# Fitting a minibinder to a greasy helix on a Hymenobacter SRPBCC protein

The surface this binder covers is mostly hydrophobic: a helical stretch of leucines and aromatic rings, dotted with arginines, beside a shorter helical patch. It belongs to an SRPBCC family protein from Hymenobacter.

Target sequence: MVYTNLVTALASFLRVVPIPLQQIFQAGRGIPAITGTSVVTPWNAVGQSRRVFFASGDSAREEITHYQEGRYFAYRVSEFTLGAKYVAKYAVGEWWRSEQAGQTTVRWRYTFVPKNVLVRPFLALFIRYRWLPYMRAAMARVQQAAAQQLPPANAPTR

Starting binder, 64 residues: MELFLGEGLSPDQFSDEEIKAIVSFVKKMTGEEDKEFTKEEAFDKMVEIFLKEGPESFFRFFNN

Structures and binding changes here are all computed, with nothing measured in the lab. Each round applies a pair of substitutions to the running best. Residues numbered above 64 are the target's, and lower numbers are the binder's unless stated.

## The aromatic face and the first helix

Round 1 pairs p.Phe50Leu with p.Phe59Tyr. Phe50, in helix 2, lies against the target's Leu125, Phe126, Tyr129 and Arg130, while Phe59, in helix 3, covers Gly83, Tyr86 and Val87. The thing to know about this pair is that it greatly weakens the predicted interaction. No reliable pose emerges. Losing a ring or burying a hydroxyl could each be responsible.

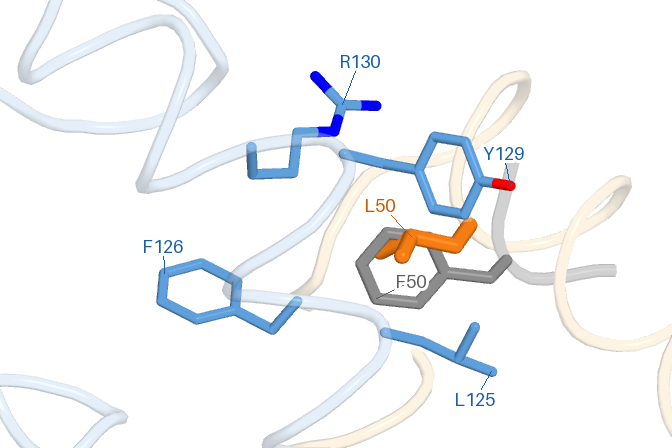
The p.Phe50Leu site by target Leu125, Phe126, Tyr129 and Arg130, with old side chains gray, new ones orange and target residues blue. Each close-up shows one of several predicted models, with close polar atoms joined by dashes; the discussion ignores those that don't recur across predictions.

Round 2 brings p.Phe14Met and p.Glu18Arg. Loop residue Phe14 rests on the target's Pro121 and Ala124. Glu18, in helix 1, touches Val117 and Pro121 and forms a salt bridge with Arg120. All told, the variant is predicted to bind far more weakly. Its placement is uncertain, but putting arginine beside arginine plausibly causes repulsion.

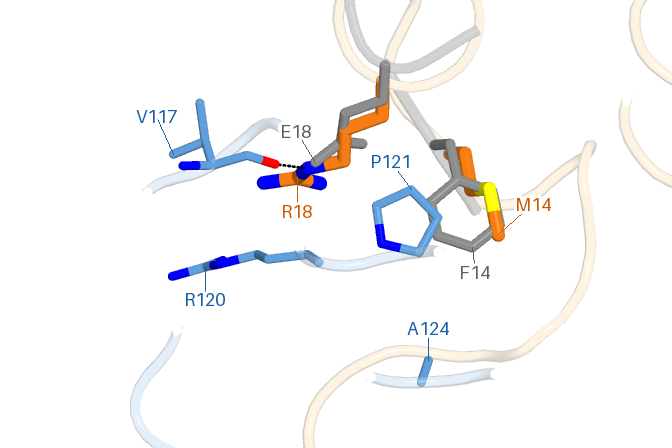
p.Glu18Arg and p.Phe14Met near target Val117, Arg120, Pro121 and Ala124.

Round 3 combines p.Phe14Met with p.Phe43Ile, whose original ring in helix 2 only grazes the target's Leu125. Were the binder to take on both, the expected result would be a large loss of binding. Again the pose is unresolved. Phe14 may matter, or Phe43 may support the binder's own fold.

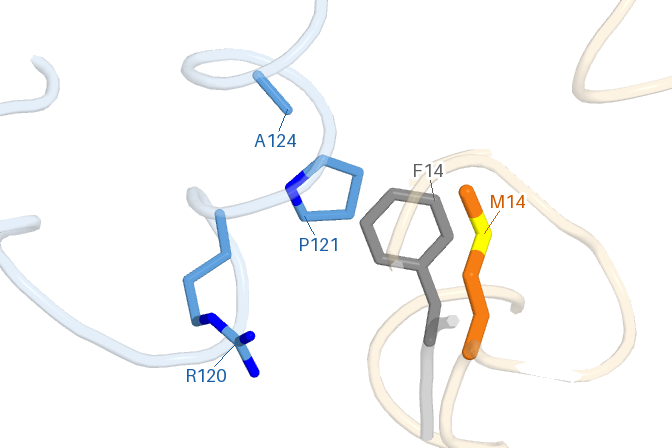
p.Phe14Met beside target Arg120, Pro121 and Ala124.

Round 4 adds hydroxyls through p.Phe50Tyr and p.Phe58Tyr. Phe58, in helix 3, meets the target's Phe122 and shares Leu125 with Phe50. The predicted call: worse. Tyr50 loses Phe126 and Tyr58 loses Leu125, suggesting that polar tips sit awkwardly on this oily surface.

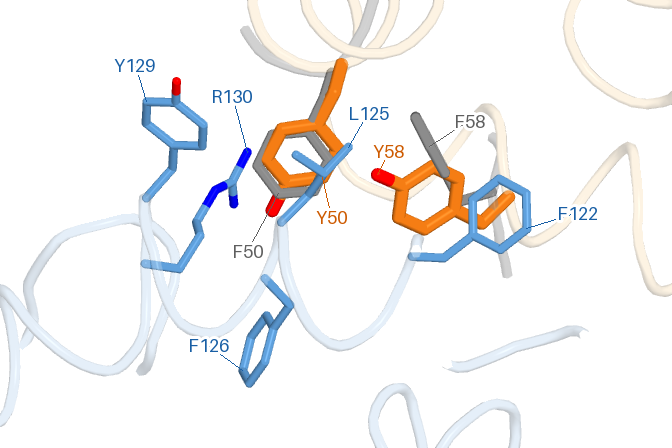
p.Phe50Tyr and p.Phe58Tyr among target Phe122, Leu125, Phe126, Tyr129 and Arg130.

Round 5 joins p.Glu18Arg, at the salt bridge, to p.Gly54Asp, at a loop glycine that brushes the target's Arg130. By prediction, this variant should bind far less tightly than the running best. With no dependable pose, charge repulsion is again a suspect, as is losing glycine's flexibility in the turn.

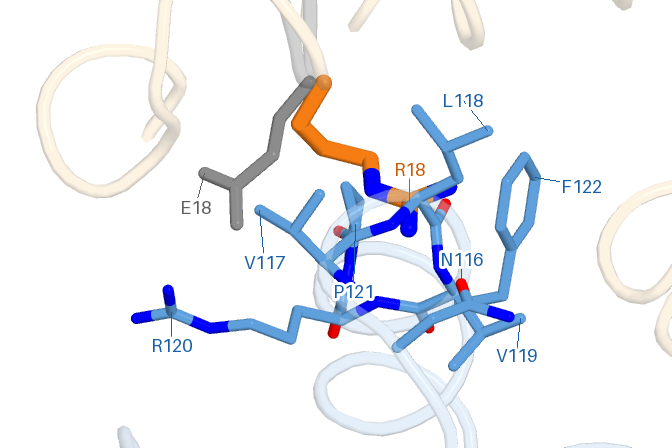
p.Glu18Arg laid onto the earlier design's pose, near target Val117, Arg120 and Pro121.

## The outer surface and the packing around Phe122

Round 6 makes p.Glu7Gly in the opening loop and p.Arg60Glu in helix 3, where neither original residue holds a steady target contact. The computed outcome: a more stable complex, and both substitutions carry forward. The new residues make no steady contact either. Elsewhere, Met1 reaches the target's Tyr3 and Phe59 gains Ala84, while Val47 leaves Tyr129. The contacts offer no clear explanation.

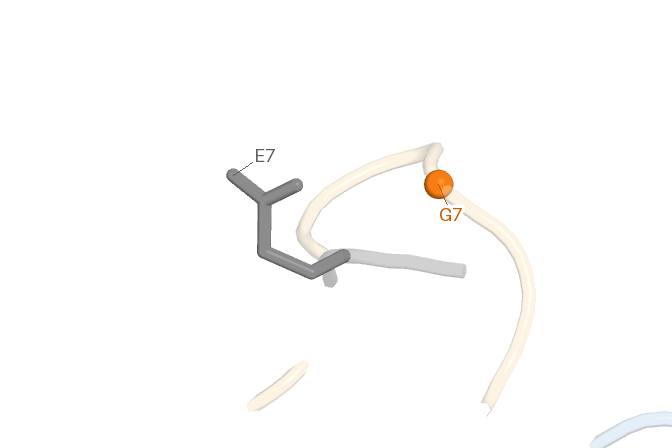
p.Glu7Gly, with the old binder laid onto the new pose and no target residue close enough to draw.

Round 7 tries p.Glu17Gln and p.Phe58Val. Glu17, in helix 1, skims the target's Leu118, and Phe58 spans Phe122 and Leu125. The pair weakens the modelled interaction. Gln17 picks up Val117, but Val58 retains only Phe122, probably being too short to cover both.

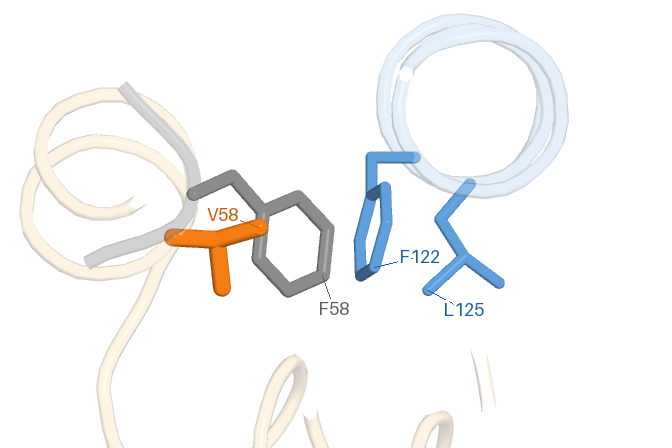
p.Phe58Val next to target Phe122 and Leu125.

Round 8 alters helix 2 with p.Asp44Glu and p.Met46Phe. Asp44 has no lasting target contact, whereas Met46 sits on Phe122 and Leu125. All told, the variant is expected to bind more weakly. Phe46 adds Pro121, but the pose shifts and the newly gained contacts with target Tyr3 and Ala84 disappear. The ring may be hard to accommodate in this setting.

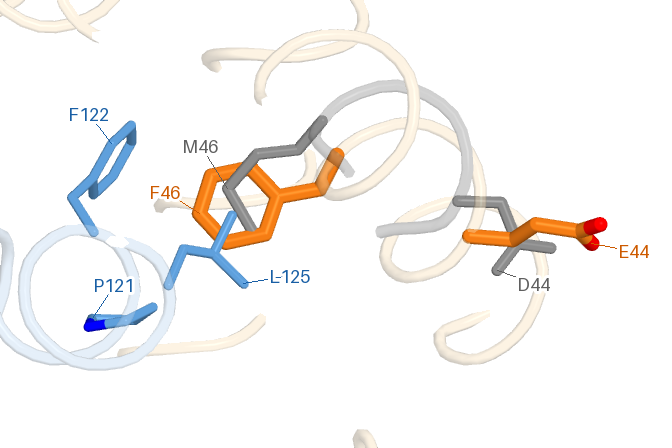
p.Met46Phe and p.Asp44Glu, with target Pro121, Phe122 and Leu125.

Round 9 turns to helix 1 with p.Glu18Gln and p.Ala21Val. Glu18 still pairs with the target's Arg120, and Ala21 touches Leu118. Were the binder to adopt both, predicted binding would improve, so they enter the running best. Gln18 trades the salt bridge for a hydrogen bond to Val117's backbone, and Val21 reaches Phe122 as well as Leu118. Either the amide or the added hydrophobic bulk could explain the gain.

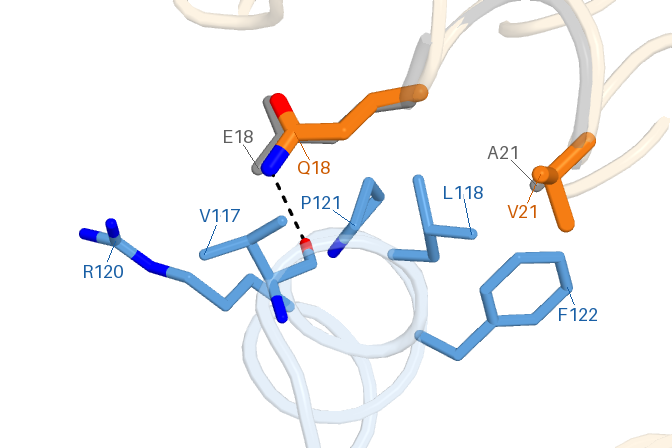
p.Glu18Gln and p.Ala21Val against target Val117, Leu118, Arg120, Pro121 and Phe122.

Round 10 couples p.Gln18Glu with p.Phe50Tyr, changing the amide bonded to the target's Val117 and the ring spanning Leu125, Phe126, Tyr129 and Arg130. The computed call: much worse. The salt bridge returns, but the backbone hydrogen bond goes, the pose moves and Tyr50 again misses Phe126. The charge pair apparently cannot make up for those losses.

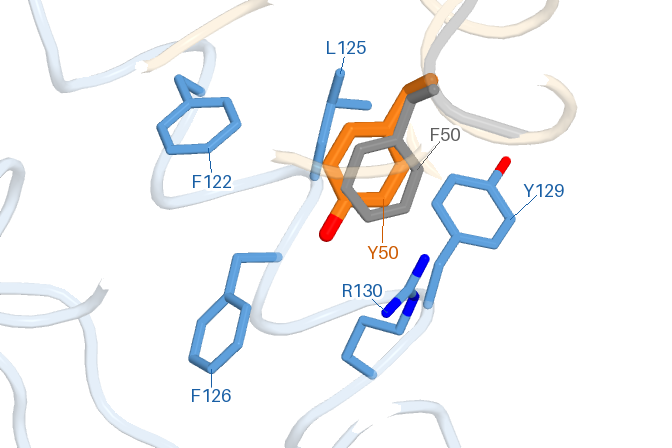
p.Phe50Tyr amid target Phe122, Leu125, Phe126, Tyr129 and Arg130.

Round 11 introduces p.Met46Gln and p.Phe62Tyr. Met46 contacts the target's Phe122 and Leu125, while Phe62, in helix 3, touches Val87, Val119 and Phe122. The modelled variant should bind less tightly than the running best. Gln46 drops Phe122, Tyr62 drops Val87, and helix 1 also lets go of Phe122. Added polarity likely suits this hydrophobic center poorly.

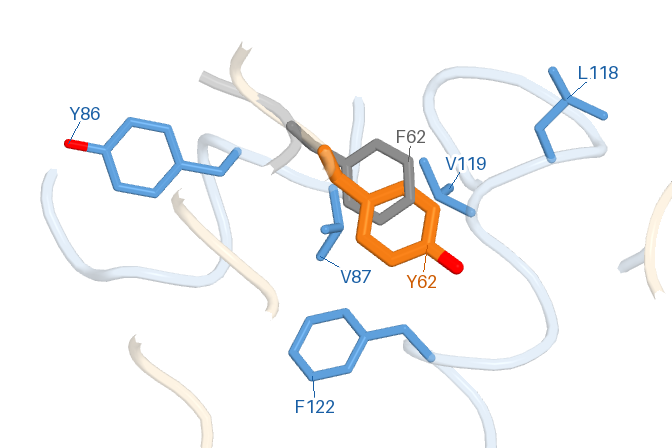
p.Phe62Tyr near target Tyr86, Val87, Leu118, Val119 and Phe122.

## Helices 2 and 3, from Tyr129 to Tyr86

Round 12 sets p.Met46Phe beside p.Val47Tyr. Both original residues touch the target's Leu125, and Met46 also meets Phe122. The predicted outcome: a stabilized complex, which becomes the running best. Phe46 adds Pro121, Tyr47 lies against Tyr129, and Phe50 and Glu53 gain backbone hydrogen bonds to Arg130. Since Phe46 also appears in the weaker round 8 variant, its value may depend on its neighbors, or Tyr47 may supply the benefit.

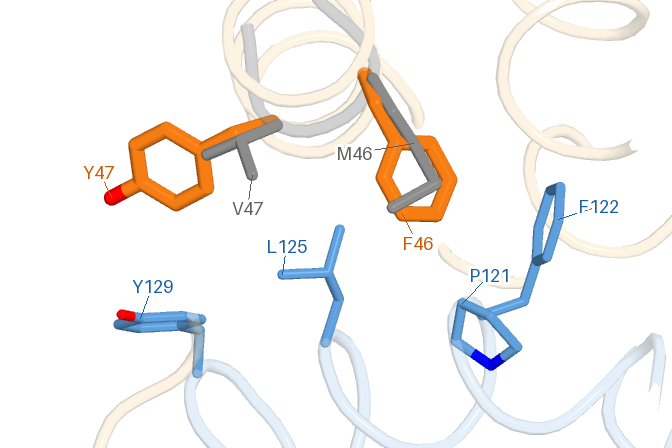
p.Met46Phe and p.Val47Tyr along target Pro121, Phe122, Leu125 and Tyr129.

Round 13 makes p.Glu2Asp and p.Glu56Thr. Glu2 has no steady target partner, and Glu56, in helix 3, hydrogen-bonds to Gly83's backbone. The pair leaves the predicted interaction about the same and is not kept. Thr56 preserves that bond and nestles against Gly83, so a negative charge seems unnecessary here.

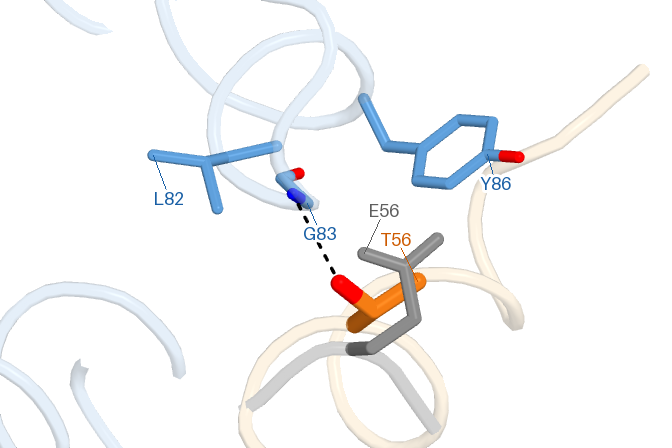
p.Glu56Thr by target Leu82, Gly83 and Tyr86.

Round 14 tests p.Glu17Tyr, at the fringe of the target's Leu118, with p.Phe50Ala, at the ring covering Leu125, Phe126, Tyr129 and Arg130. All told, computed binding is far weaker. No trustworthy pose remains, plausibly because a methyl group leaves the ring's space empty.

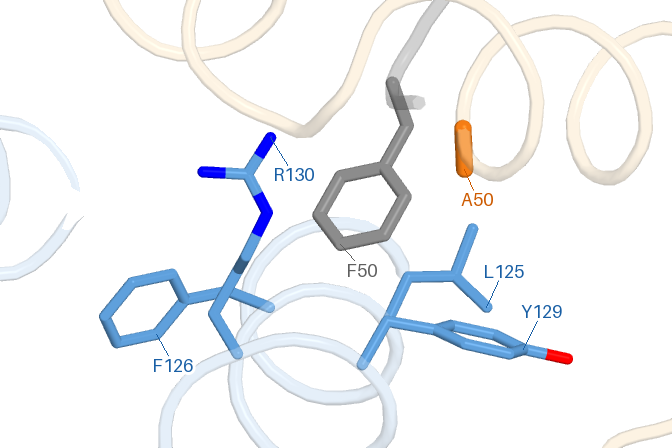
The p.Phe50Ala site by target Leu125, Phe126, Tyr129 and Arg130.

Round 15 enlarges neighboring rings with p.Phe58Tyr and p.Phe59Trp. Phe58 now touches the target's Phe122, while Phe59 reaches Gly83, Ala84, Tyr86, Val87, Phe122 and Phe126. Taking on both would bring a large predicted loss of binding. Tyr58 gains Leu125, but Trp59 loses Phe122, the pose shifts and the backbone bonds to Arg130 vanish. The extra bulk may pry the binder out of position.

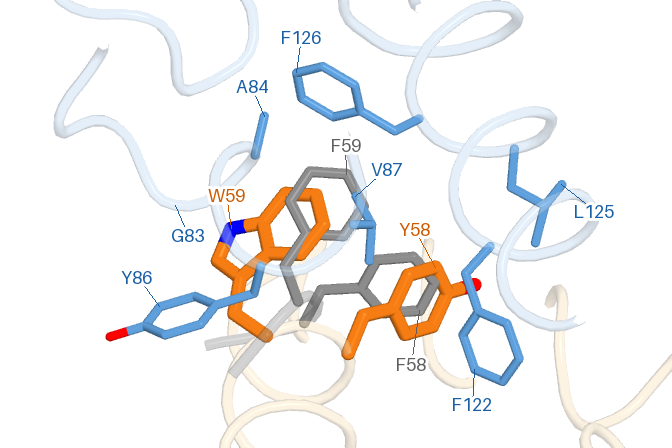
p.Phe59Trp and p.Phe58Tyr among target Gly83, Tyr86, Val87, Phe122, Leu125 and Phe126.

Round 16 shrinks side chains with p.Tyr47Gly and p.Phe59Leu. Tyr47 rests on the target's Tyr129, and Phe59 bridges both helical patches. The modelled call: much worse. Gly47 hardly reaches Leu125, and Leu59 keeps only Tyr86. Lost packing is the likely cause, and glycine may also loosen helix 2.

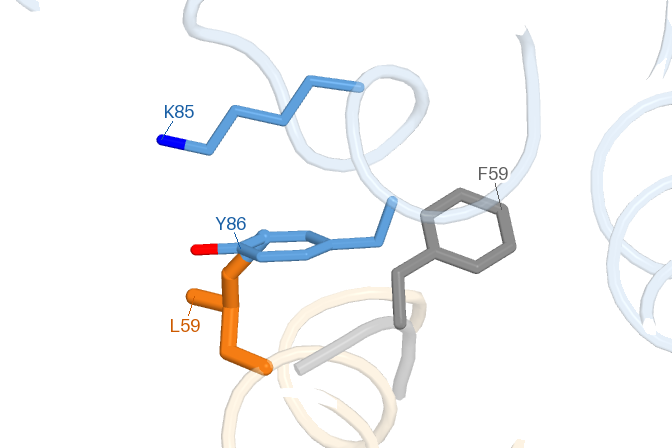
p.Phe59Leu near target Lys85 and Tyr86, with the old binder laid onto the new pose.

Round 17 offers p.Phe4Gln, at a loop position without steady target contact, and p.Phe50Trp, at the ring beside the target's Phe126 and Tyr129. This variant is expected to bind far less tightly than the running best. Yet Trp50 keeps all of Phe50's partners, Gln4 grazes Arg109 and Leu3 gains Met135. These contacts do not account for the drop.

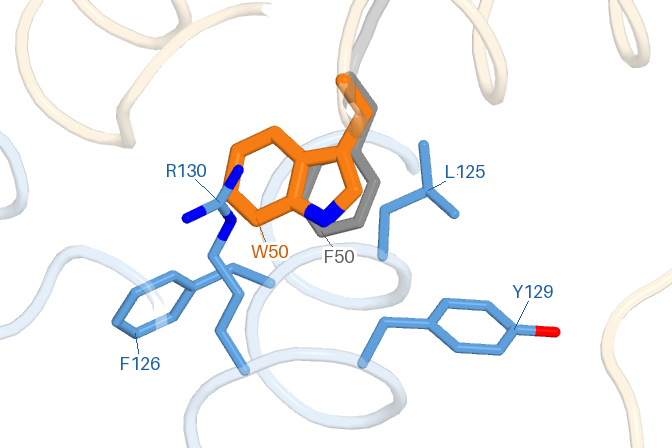
p.Phe50Trp against target Leu125, Phe126, Tyr129 and Arg130.

Round 18 combines p.Phe50Val with p.Phe61Ala, replacing that same ring and a helix 3 ring that touches the target's Phe122. The computed outcome: a severely destabilized complex. The binder finds no convincing position, perhaps because the smaller side chains leave gaps in both interface and core.

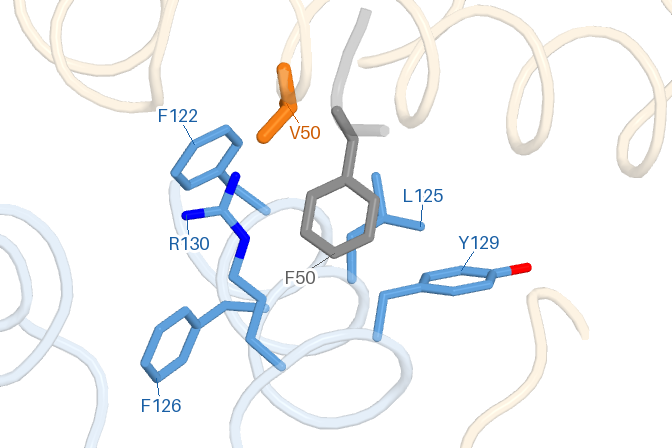
The p.Phe50Val site near target Phe122, Leu125, Phe126, Tyr129 and Arg130.

Round 19 changes helix 3 through p.Glu56Arg and p.Asn63Val. Glu56 bonds to the backbone of the target's Gly83, and Asn63 touches Tyr86. The thing to know is that predicted binding is essentially unchanged, so the running best stands. Val63 keeps Tyr86. Arg56 forms a salt bridge with the target's Asp58 and bonds to Thr81's backbone, but nearby Lys85 may offset those gains through repulsion.

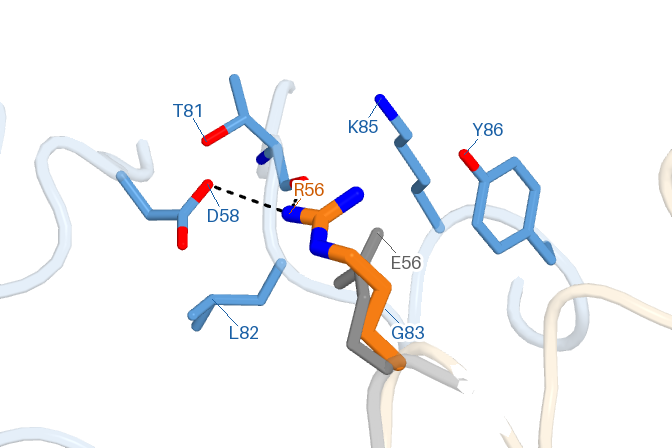
p.Glu56Arg among target Asp58, Thr81, Gly83, Lys85 and Tyr86.

## The whole interface

The best design overall comes from round 12 and carries p.Glu7Gly, p.Glu18Gln, p.Ala21Val, p.Met46Phe, p.Val47Tyr and p.Arg60Glu. Its interface is confidently modelled, and its predicted binding is far better than the starting binder's.

Final sequence: MELFLGGGLSPDQFSDEQIKVIVSFVKKMTGEEDKEFTKEEAFDKFYEIFLKEGPESFFEFFNN

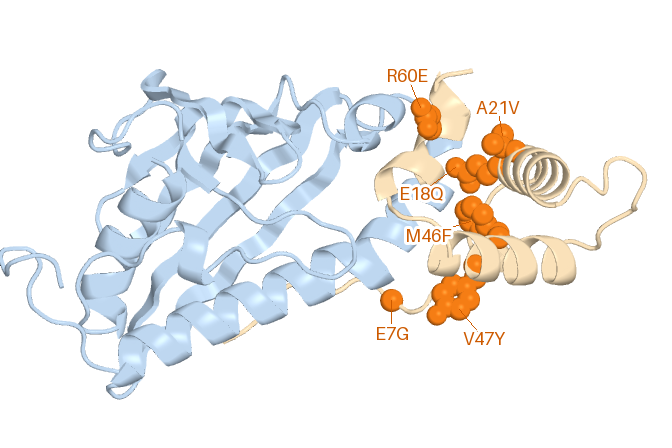
The final complex, with the target pale blue, the binder pale orange and side chains that differ from the start as orange spheres.

The predictions favor a close hydrophobic fit around the target's Pro121, Phe122, Leu125 and Phe126. Phenylalanine is preferred at binder positions 50 and 59, with support from those at 14, 58, 61 and 62. Every variant replacing one of these rings fares worse, although each carries a second substitution that could share the blame.

The models also favor Gln18 with Val21, providing a neutral hydrogen bond to the target's Val117 and packing on Leu118 and Phe122, and Phe46 with Tyr47, extending aromatic cover to Tyr129. Gly7 and Glu60 help as a pair for unclear reasons, while edge positions 56 and 63 appear tolerant. The predictions argue against arginine at position 18, polar groups in the greasy center, and shrinking or enlarging the rings at 50 and 59.